Substitutions in a minibinder against an Oligoflexus response regulator

The target was a response regulator from Oligoflexus, possibly a single domain of it.

Target sequence: MFIEKPYKIALIDDDPLILSLMNQAISRDKDVLPLAFQNPKEALVEIKNQKIRLVFLDINMPQMFGDDVLRECMKLKLGIQVYVVTGNGTMIISDRCFSLGARAILPKPLNIDDFRASVREGIDYLDRWNDHMGRSTARKPA

Starting binder, 70 residues: MSKKKKSSPEEKSAIKKLQSLAIKSFYENKKISVDEVTAAYKKAIKDASPKDKAYLLEVFLLMLALVKDQ

In silico complex, binder last:
């Protein structure tokens, strides 16, 4: 199915300052619309309802198991790209996230260049998704 | 629920100073300079625990990138 711009991006972290800074870091891009969530259950509801395809998820949230968010996103089978943000990616945590379907893992402290590069990868993937769905009249070979 | 950190009063004060600068930039639409962000970060990290240093570095790097984008 075609995914209309602006591409909605879920930012999930229980720290409101981090969410505000991440939002501000990418809000200048008119092709994306960041949506910030401190509550992972609320994020899941909105991911389903607002056709969110790109998710940045802090797995280090003490009252919520971040892999449940990841697992629920993958169950939808909508090509949702989940980037996991973690304070120190041990081999066990990384292996679990990748086995659940995480697109990539971003270490904390979050590097702005890495974050923006991941958002860029997500945008490029969604652009190719739209081209594959036969939207372009001047489609180029993959 | 949201996370709960058991920081010392001094660490909370240092974190709050950096947070206040970010709030002024973001919420009040006020420009802040690289020097202001750097000074606030240096003050905040001086007495920070090792755990809070990682958090403060993350906040600093994000704020610095946003200031440079102005």
């Amino acid at each position: 199915m075609f995914i209309e711009k602006p591409y909605k991006i879920a930012l999930i972290d229980d720290d409101p300052l981090i969410l505000s800074l991440m939002n501000q870091a990418i809000s200048r891009d008119k092709d994306v619309l960041p949506l910030a969530f401190q509550n992972p259950k609320e994020a899941l509801v909105e991911i389903k309802n607002q056709k969110i395809r790109l998710v940045f998820l802090d797995i280090n949230m003490p009252q919520m198991f971040g892999d449940d968010v990841l697992r629920e996103c993958m169950k939808l089978k909508l090509g949702i790209q989940v980037y996991v943000v973690t304070g120190n990616g041990t081999m066990i945590i990384s292996d679990r996230c990748f086995s659940l379907g995480a697109r990539a893992i971003l270490p904390k402290p979050l590097n702005i260049d890495d974050f923006r590069a991941s958002v860029r990868e997500g945008i490029d993937y969604l652009d190719r998704w739209n081209d594959h769905m036969g939207r372009s009249t001047a489609r180029k070979p993959a | 629920m949201s996370k709960k950190k058991k920081s010392s009063p001094e660490e909370k004060s240092a974190i709050k100073k950096l947070q206040s600068l970010a709030i002024k930039s973001f919420y009040e639409n006020k420009k802040i300079s690289v020097d202001e962000v750097t000074a606030a970060y240096k003050k905040a990290i001086k007495d920070a625990s090792p755990k809070d240093k990682a958090y403060l570095l993350e906040v600093f790097l994000l704020m610095l990138a946003l200031v440079k984008d102005q």

All structures and effects on binding were predicted by computer, not measured.

With E58H, in helix 3, the binder was predicted to bind the target less tightly. Neither the starting design nor this mutant could be placed on the target with confidence, so no contact explained the cost of trading an acid for histidine. The starting design remained the running best.

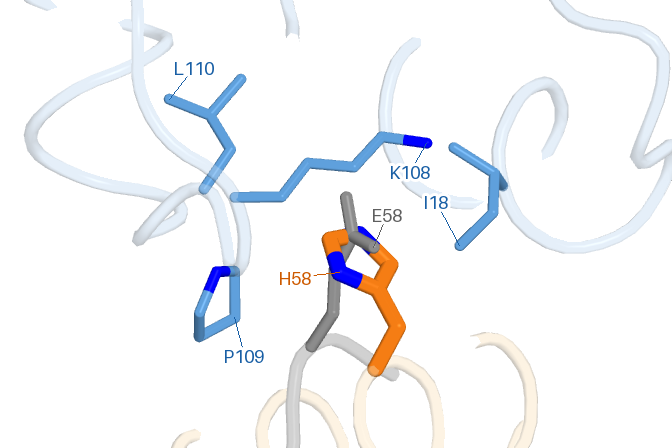
E58H is shown with target I18, K108, P109 and L110, with the old side chain in gray, the new one in orange and target residues in blue. Dashes in these pictures mark polar contacts in a single prediction; the text goes by what most predictions agree on, which may be fewer bonds.

V59Y, also in helix 3, counted as a loss for predicted binding. It replaced a small branched side chain with a large aromatic one, but the binding mode was uncertain both before and after. The substitution was dropped.

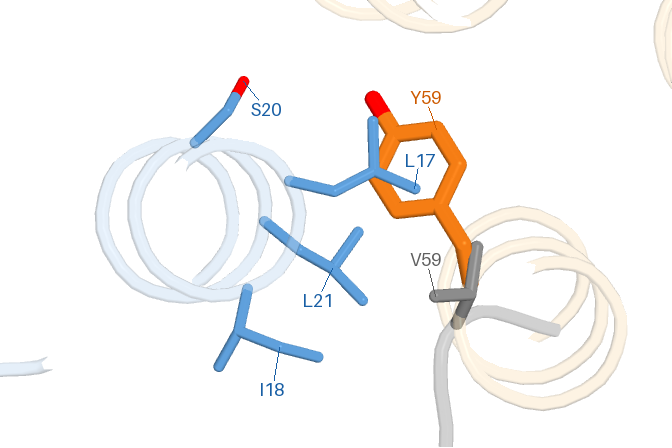
V59Y is shown with target L17, I18, S20 and L21.

Relative to the running best, V59T was expected to bind worse. Threonine has about the shape of valine, with a hydroxyl in place of a methyl group. The mutant still had no reliable placement on the target, so the cause stayed unclear, and V59 was kept.

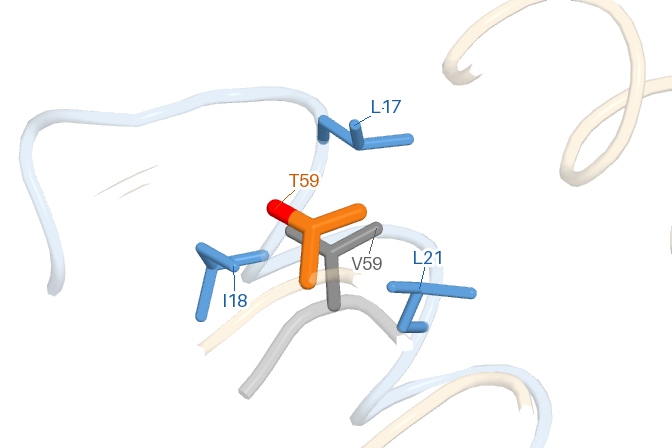
V59T is shown with target L17, I18 and L21.

With Y55K+A65L, the modelled binder appeared to hold the target less tightly. Helix 3 exchanged an aromatic ring for a positive charge at one position and gained hydrophobic bulk at the other. There were no trustworthy contacts to compare, and neither substitution could be blamed alone. Both were discarded.

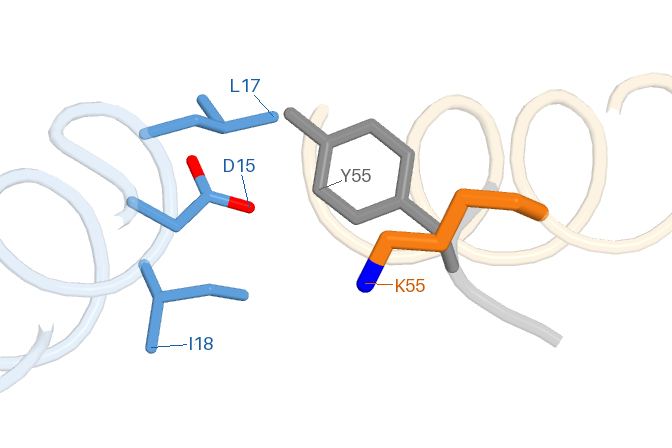
Y55K is shown with target D15, L17 and I18.

F26I, in helix 1, was a win for predicted binding. Whereas the design with phenylalanine had no well-defined binding mode, this mutant settled onto the target, with I26 against the helical target residues S20, L21 and Q24. The smaller aliphatic side chain may have fitted that surface more easily than a rigid ring. F26I became the running best.

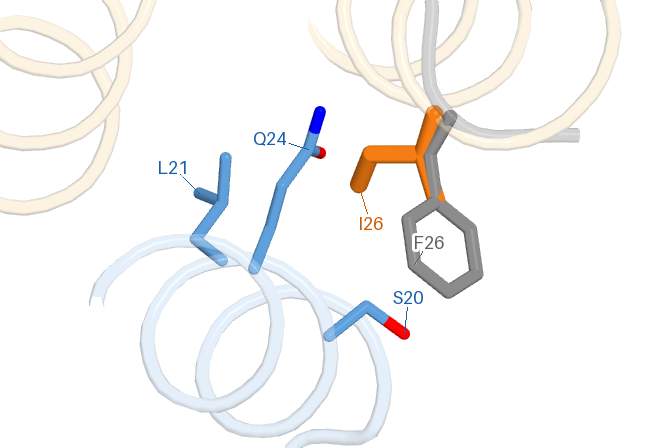
F26I is shown with target S20, L21 and Q24.

Compared with that design, M1S was predicted to bind better. Neither methionine nor serine made a lasting target contact from the binder's N-terminal loop, and the only change elsewhere was that binder L66 lost its contact with target A25. The contacts did not explain the gain. M1S was carried forward with F26I.

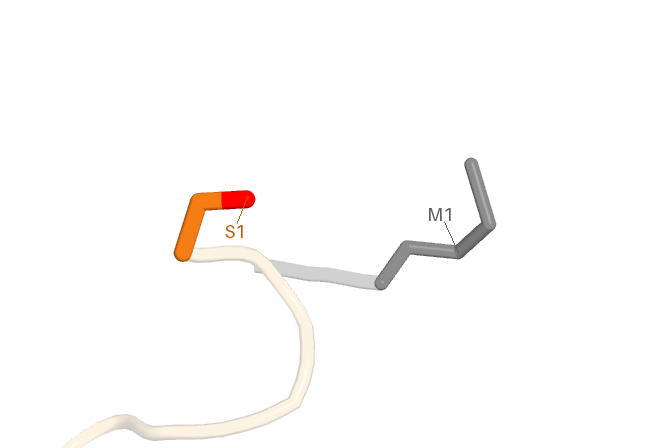
M1S is shown with the old binder laid onto the new pose and no target residue near enough to draw.

With L62V, in helix 3, computed binding was far weaker. Binder L62 had rested against target L21 and I112, and with valine the complex no longer had a dependable arrangement. Valine is also hydrophobic, but it is shorter and branches next to the backbone, so it probably could not bridge those two side chains. L62 stayed.

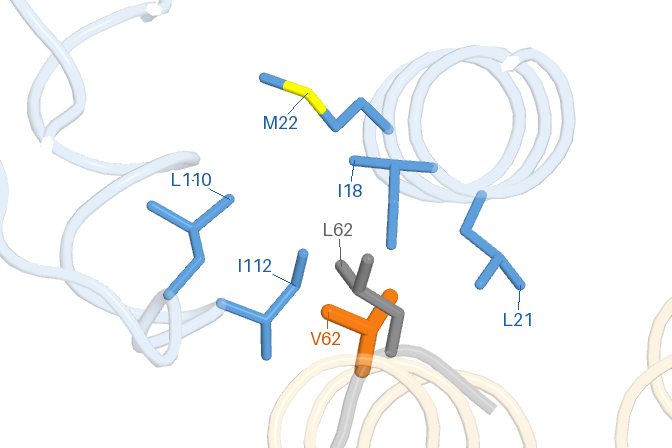
L62V is shown with target I18, L21, M22, L110 and I112.

I26Q+M63K was a heavy loss for predicted binding. Binder I26 in helix 1 had lain against target S20, L21 and Q24, while binder M63 reached the same L21 from helix 3. The mutant could not be positioned reliably. An amide and a charge likely made poor partners for that target leucine, although the share of each was unknown. Neither substitution was kept.

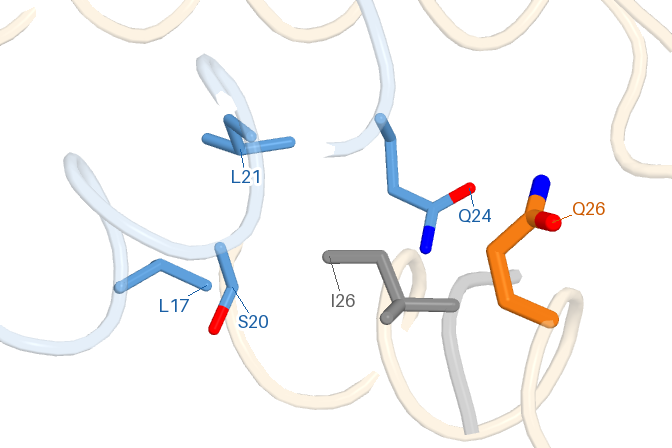
I26Q is shown with target L17, S20, L21 and Q24, with the mutant laid onto the earlier design's pose.

Relative to the running best, which now carried M1S+F26I, E58H was expected to bind better. The glutamate had touched target I18 and K108 and formed a salt bridge with the lysine. Histidine gave up the salt bridge but still touched both residues, extended to P109 and L110 in the target loop, and hydrogen-bonded to the L110 backbone. Binder Y55 also gained a hydrogen bond to target D15. A close fit to the loop seemed to be worth more than the charge pair. The same substitution had hurt the starting design, which suggested that its benefit depended on a binder already seated at this site. This time it was carried forward.

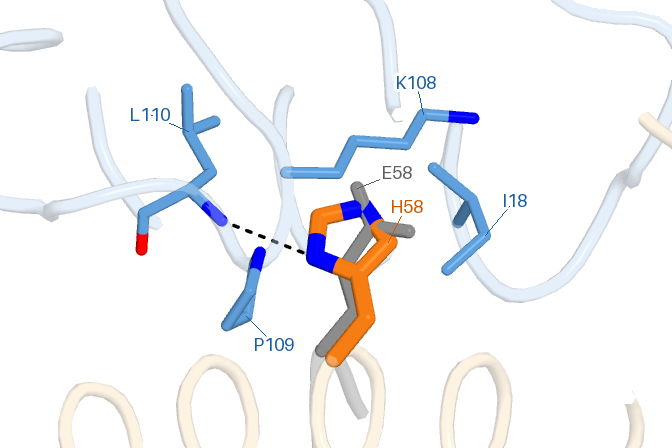
E58H is shown with target I18, K108, P109 and L110.

With L61S+D69E, both in helix 3, the binder was predicted to bind more tightly. Binder L61 had leaned on target P109, whereas serine hydrogen-bonded to the backbone of target L110. Binder D69 had touched target R28 and formed salt bridges with it and with target R116, and the longer glutamate kept only the bridge to R116. New contacts also formed from binder A22, L62 and L66 to target L17, L110 and L21, respectively. The small serine may have let the binder sit closer, but neither substitution was tested alone. Both joined the running best.

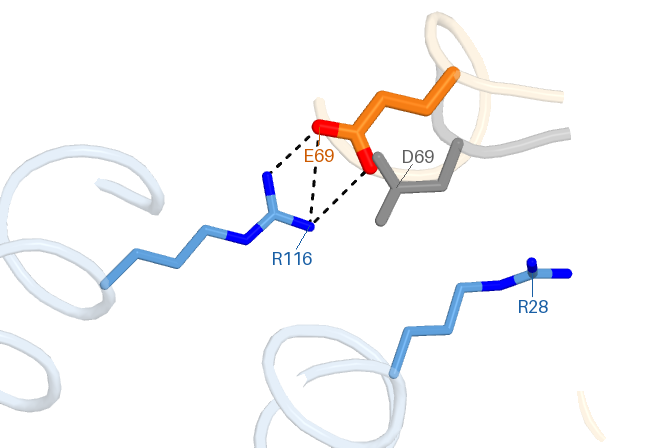
D69E is shown with target R28 and R116.

A22R, in helix 1, came out as a large loss for modelled binding. The alanine methyl group had sat against target L17, and with arginine there the binder had no convincing position on the target. A long, charged side chain probably found too little room and an unsuitable hydrophobic neighbour. A22 was retained.

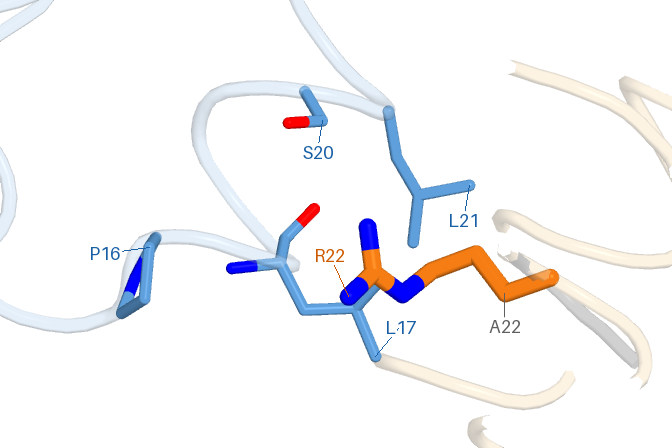
A22R is shown with target P16, L17, S20 and L21, with the mutant laid onto the earlier design's pose.

Set against the running best, L57Y+M63F was predicted to bind better. Both helix 3 positions kept their partners, with Y57 on target P109 and F63 on target L21, and binder L62 picked up contact with target I112. Aromatic rings often stack well on proline, and phenylalanine offers a broader, less flexible hydrophobic surface than methionine. Either or both could have accounted for the gain, and the pair was carried forward.

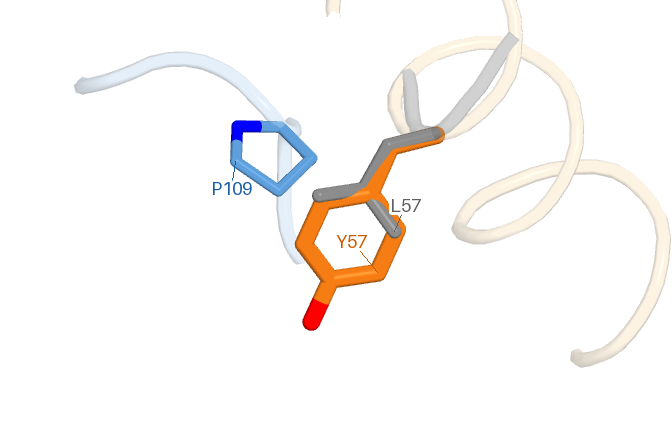
L57Y is shown with target P109.

With A22T, the modelled binder appeared to bind far less tightly. Threonine kept the contact with target L17 and added one with target L21, while binder I26 gained contact with target Q24. Over in helix 3, however, binder S61 lost its hydrogen bond to the target L110 backbone. The extra bulk may have shifted the binder away from that loop, and threonine is also less suited to a helix than alanine. Added contacts did not make a better design, and the mutant was dropped.

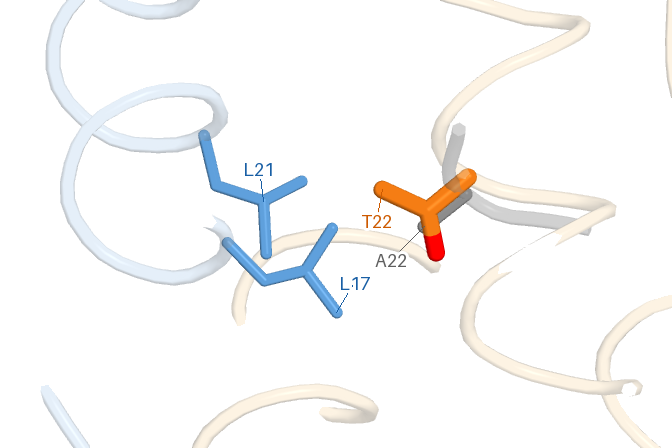
A22T is shown with target L17 and L21.

S25L, in helix 1, was roughly neutral for predicted binding. Neither side chain engaged the target consistently, so the added hydrophobic surface presumably had little to bury. Elsewhere, binder I26 and V59 gained contacts with target Q24 and I18, respectively, while binder Q19 and A22 came off target L17 and binder Y27 stopped packing against target S20. The running best kept S25.

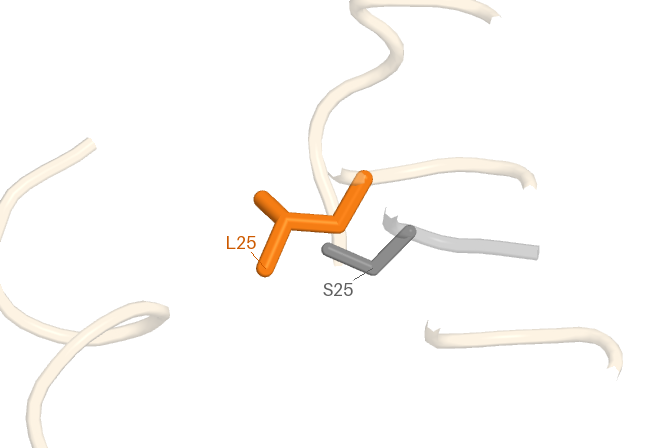
S25L is shown, with no target residue near enough to draw.

Relative to the running best, A22T+K51A was expected to bind far worse. Binder T22 touched target L17 as alanine had, and position 51 in helix 3 made no persistent target contact as either residue. Along helix 1, I23 reached target L17, I26 traded target S20 for Q24, and the Y27 hydrogen bond moved to the backbone of target S20. Binder S61 again lost its bond to the target L110 backbone. Because A22T alone had produced that same loss and a similarly large setback, threonine was the likely cause. Neither substitution was kept.

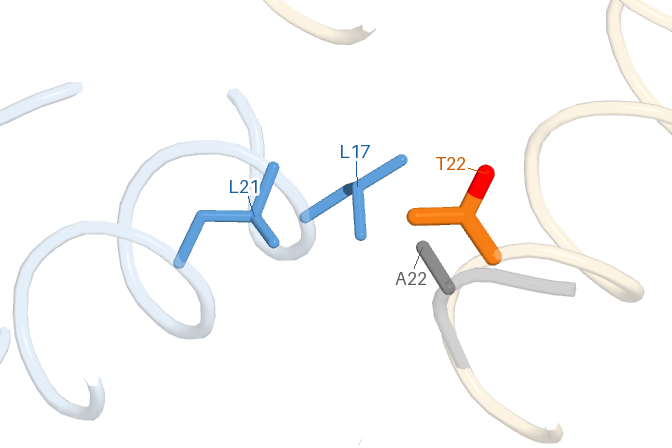
A22T, from A22T+K51A, is shown with target L17 and L21.

L66V, in helix 3, was a major loss for computed binding. Leucine had spanned target L21, Q24, A25 and I112, but valine reached only Q24 and A25. Binder L62 also lost target I112 while gaining target I18 and M22. As at position 62, the shorter side chain seemed unable to cover the hydrophobic surface between target L21 and I112. L66 stayed.

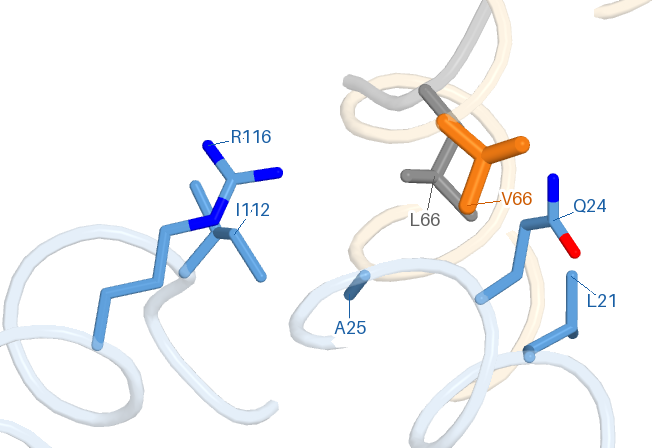
L66V is shown with target L21, Q24, A25, I112 and R116.

With S2G, the binder was predicted to bind about as tightly as before. This N-terminal loop position had no stable contact with the target as serine or glycine, so any added flexibility probably mattered little. The running best was unchanged.

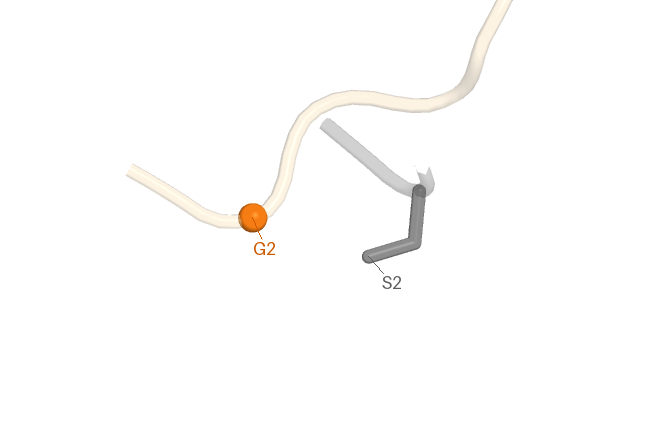
S2G is shown with the old binder laid onto the new pose and no target residue near enough to draw.

The best design overall carried M1S+F26I+L57Y+E58H+L61S+M63F+D69E. It was predicted to bind far better than the starting design, and its interface was modelled with confidence.

Final binder: SSKKKKSSPEEKSAIKKLQSLAIKSIYENKKISVDEVTAAYKKAIKDASPKDKAYLYHVFSLFLALVKEQ

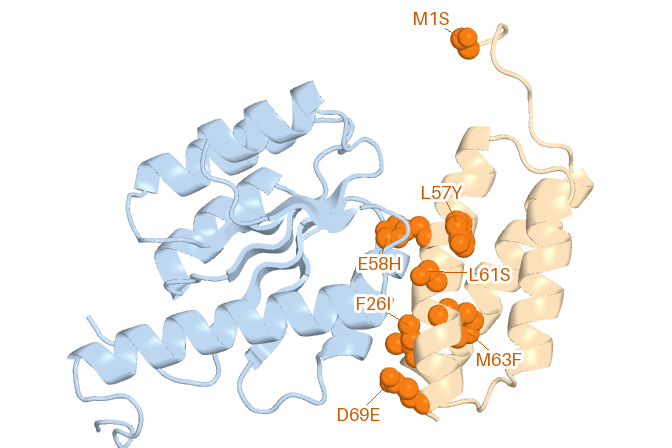
The whole final complex is shown with the target in pale blue, the binder in pale orange and the side chains that differ from the start as orange spheres.

The predictions favoured a binder that covered target L17, L21 and I112 with well-fitted hydrophobic side chains from helices 1 and 3. At the centre were leucines at binder positions 62 and 66, each reaching both target L21 and I112. Around them, binder V59, F63 and A65 met target L17, L21 and I112, respectively. In helix 1, isoleucine was preferred to phenylalanine at position 26, and a small alanine did best at position 22, where it shared target L17 with binder Q19.

Along the target loop from K108 to L110, the predictions favoured histidine at binder position 58 once the binder was seated, together with serine at 61, both hydrogen-bonded to the target L110 backbone, and tyrosine at 57 against target P109. Further polar contacts ran from binder Y27 to target S20, binder Y55 to target D15 and binder E69 to target R116. The support for Y57, S61, F63 and E69 came only from paired substitutions. The changes the predictions most clearly disfavoured were shortening binder L62 or L66 to valine, enlarging binder A22 to threonine or arginine, and placing polar and charged side chains together at positions 26 and 63, beside target L21.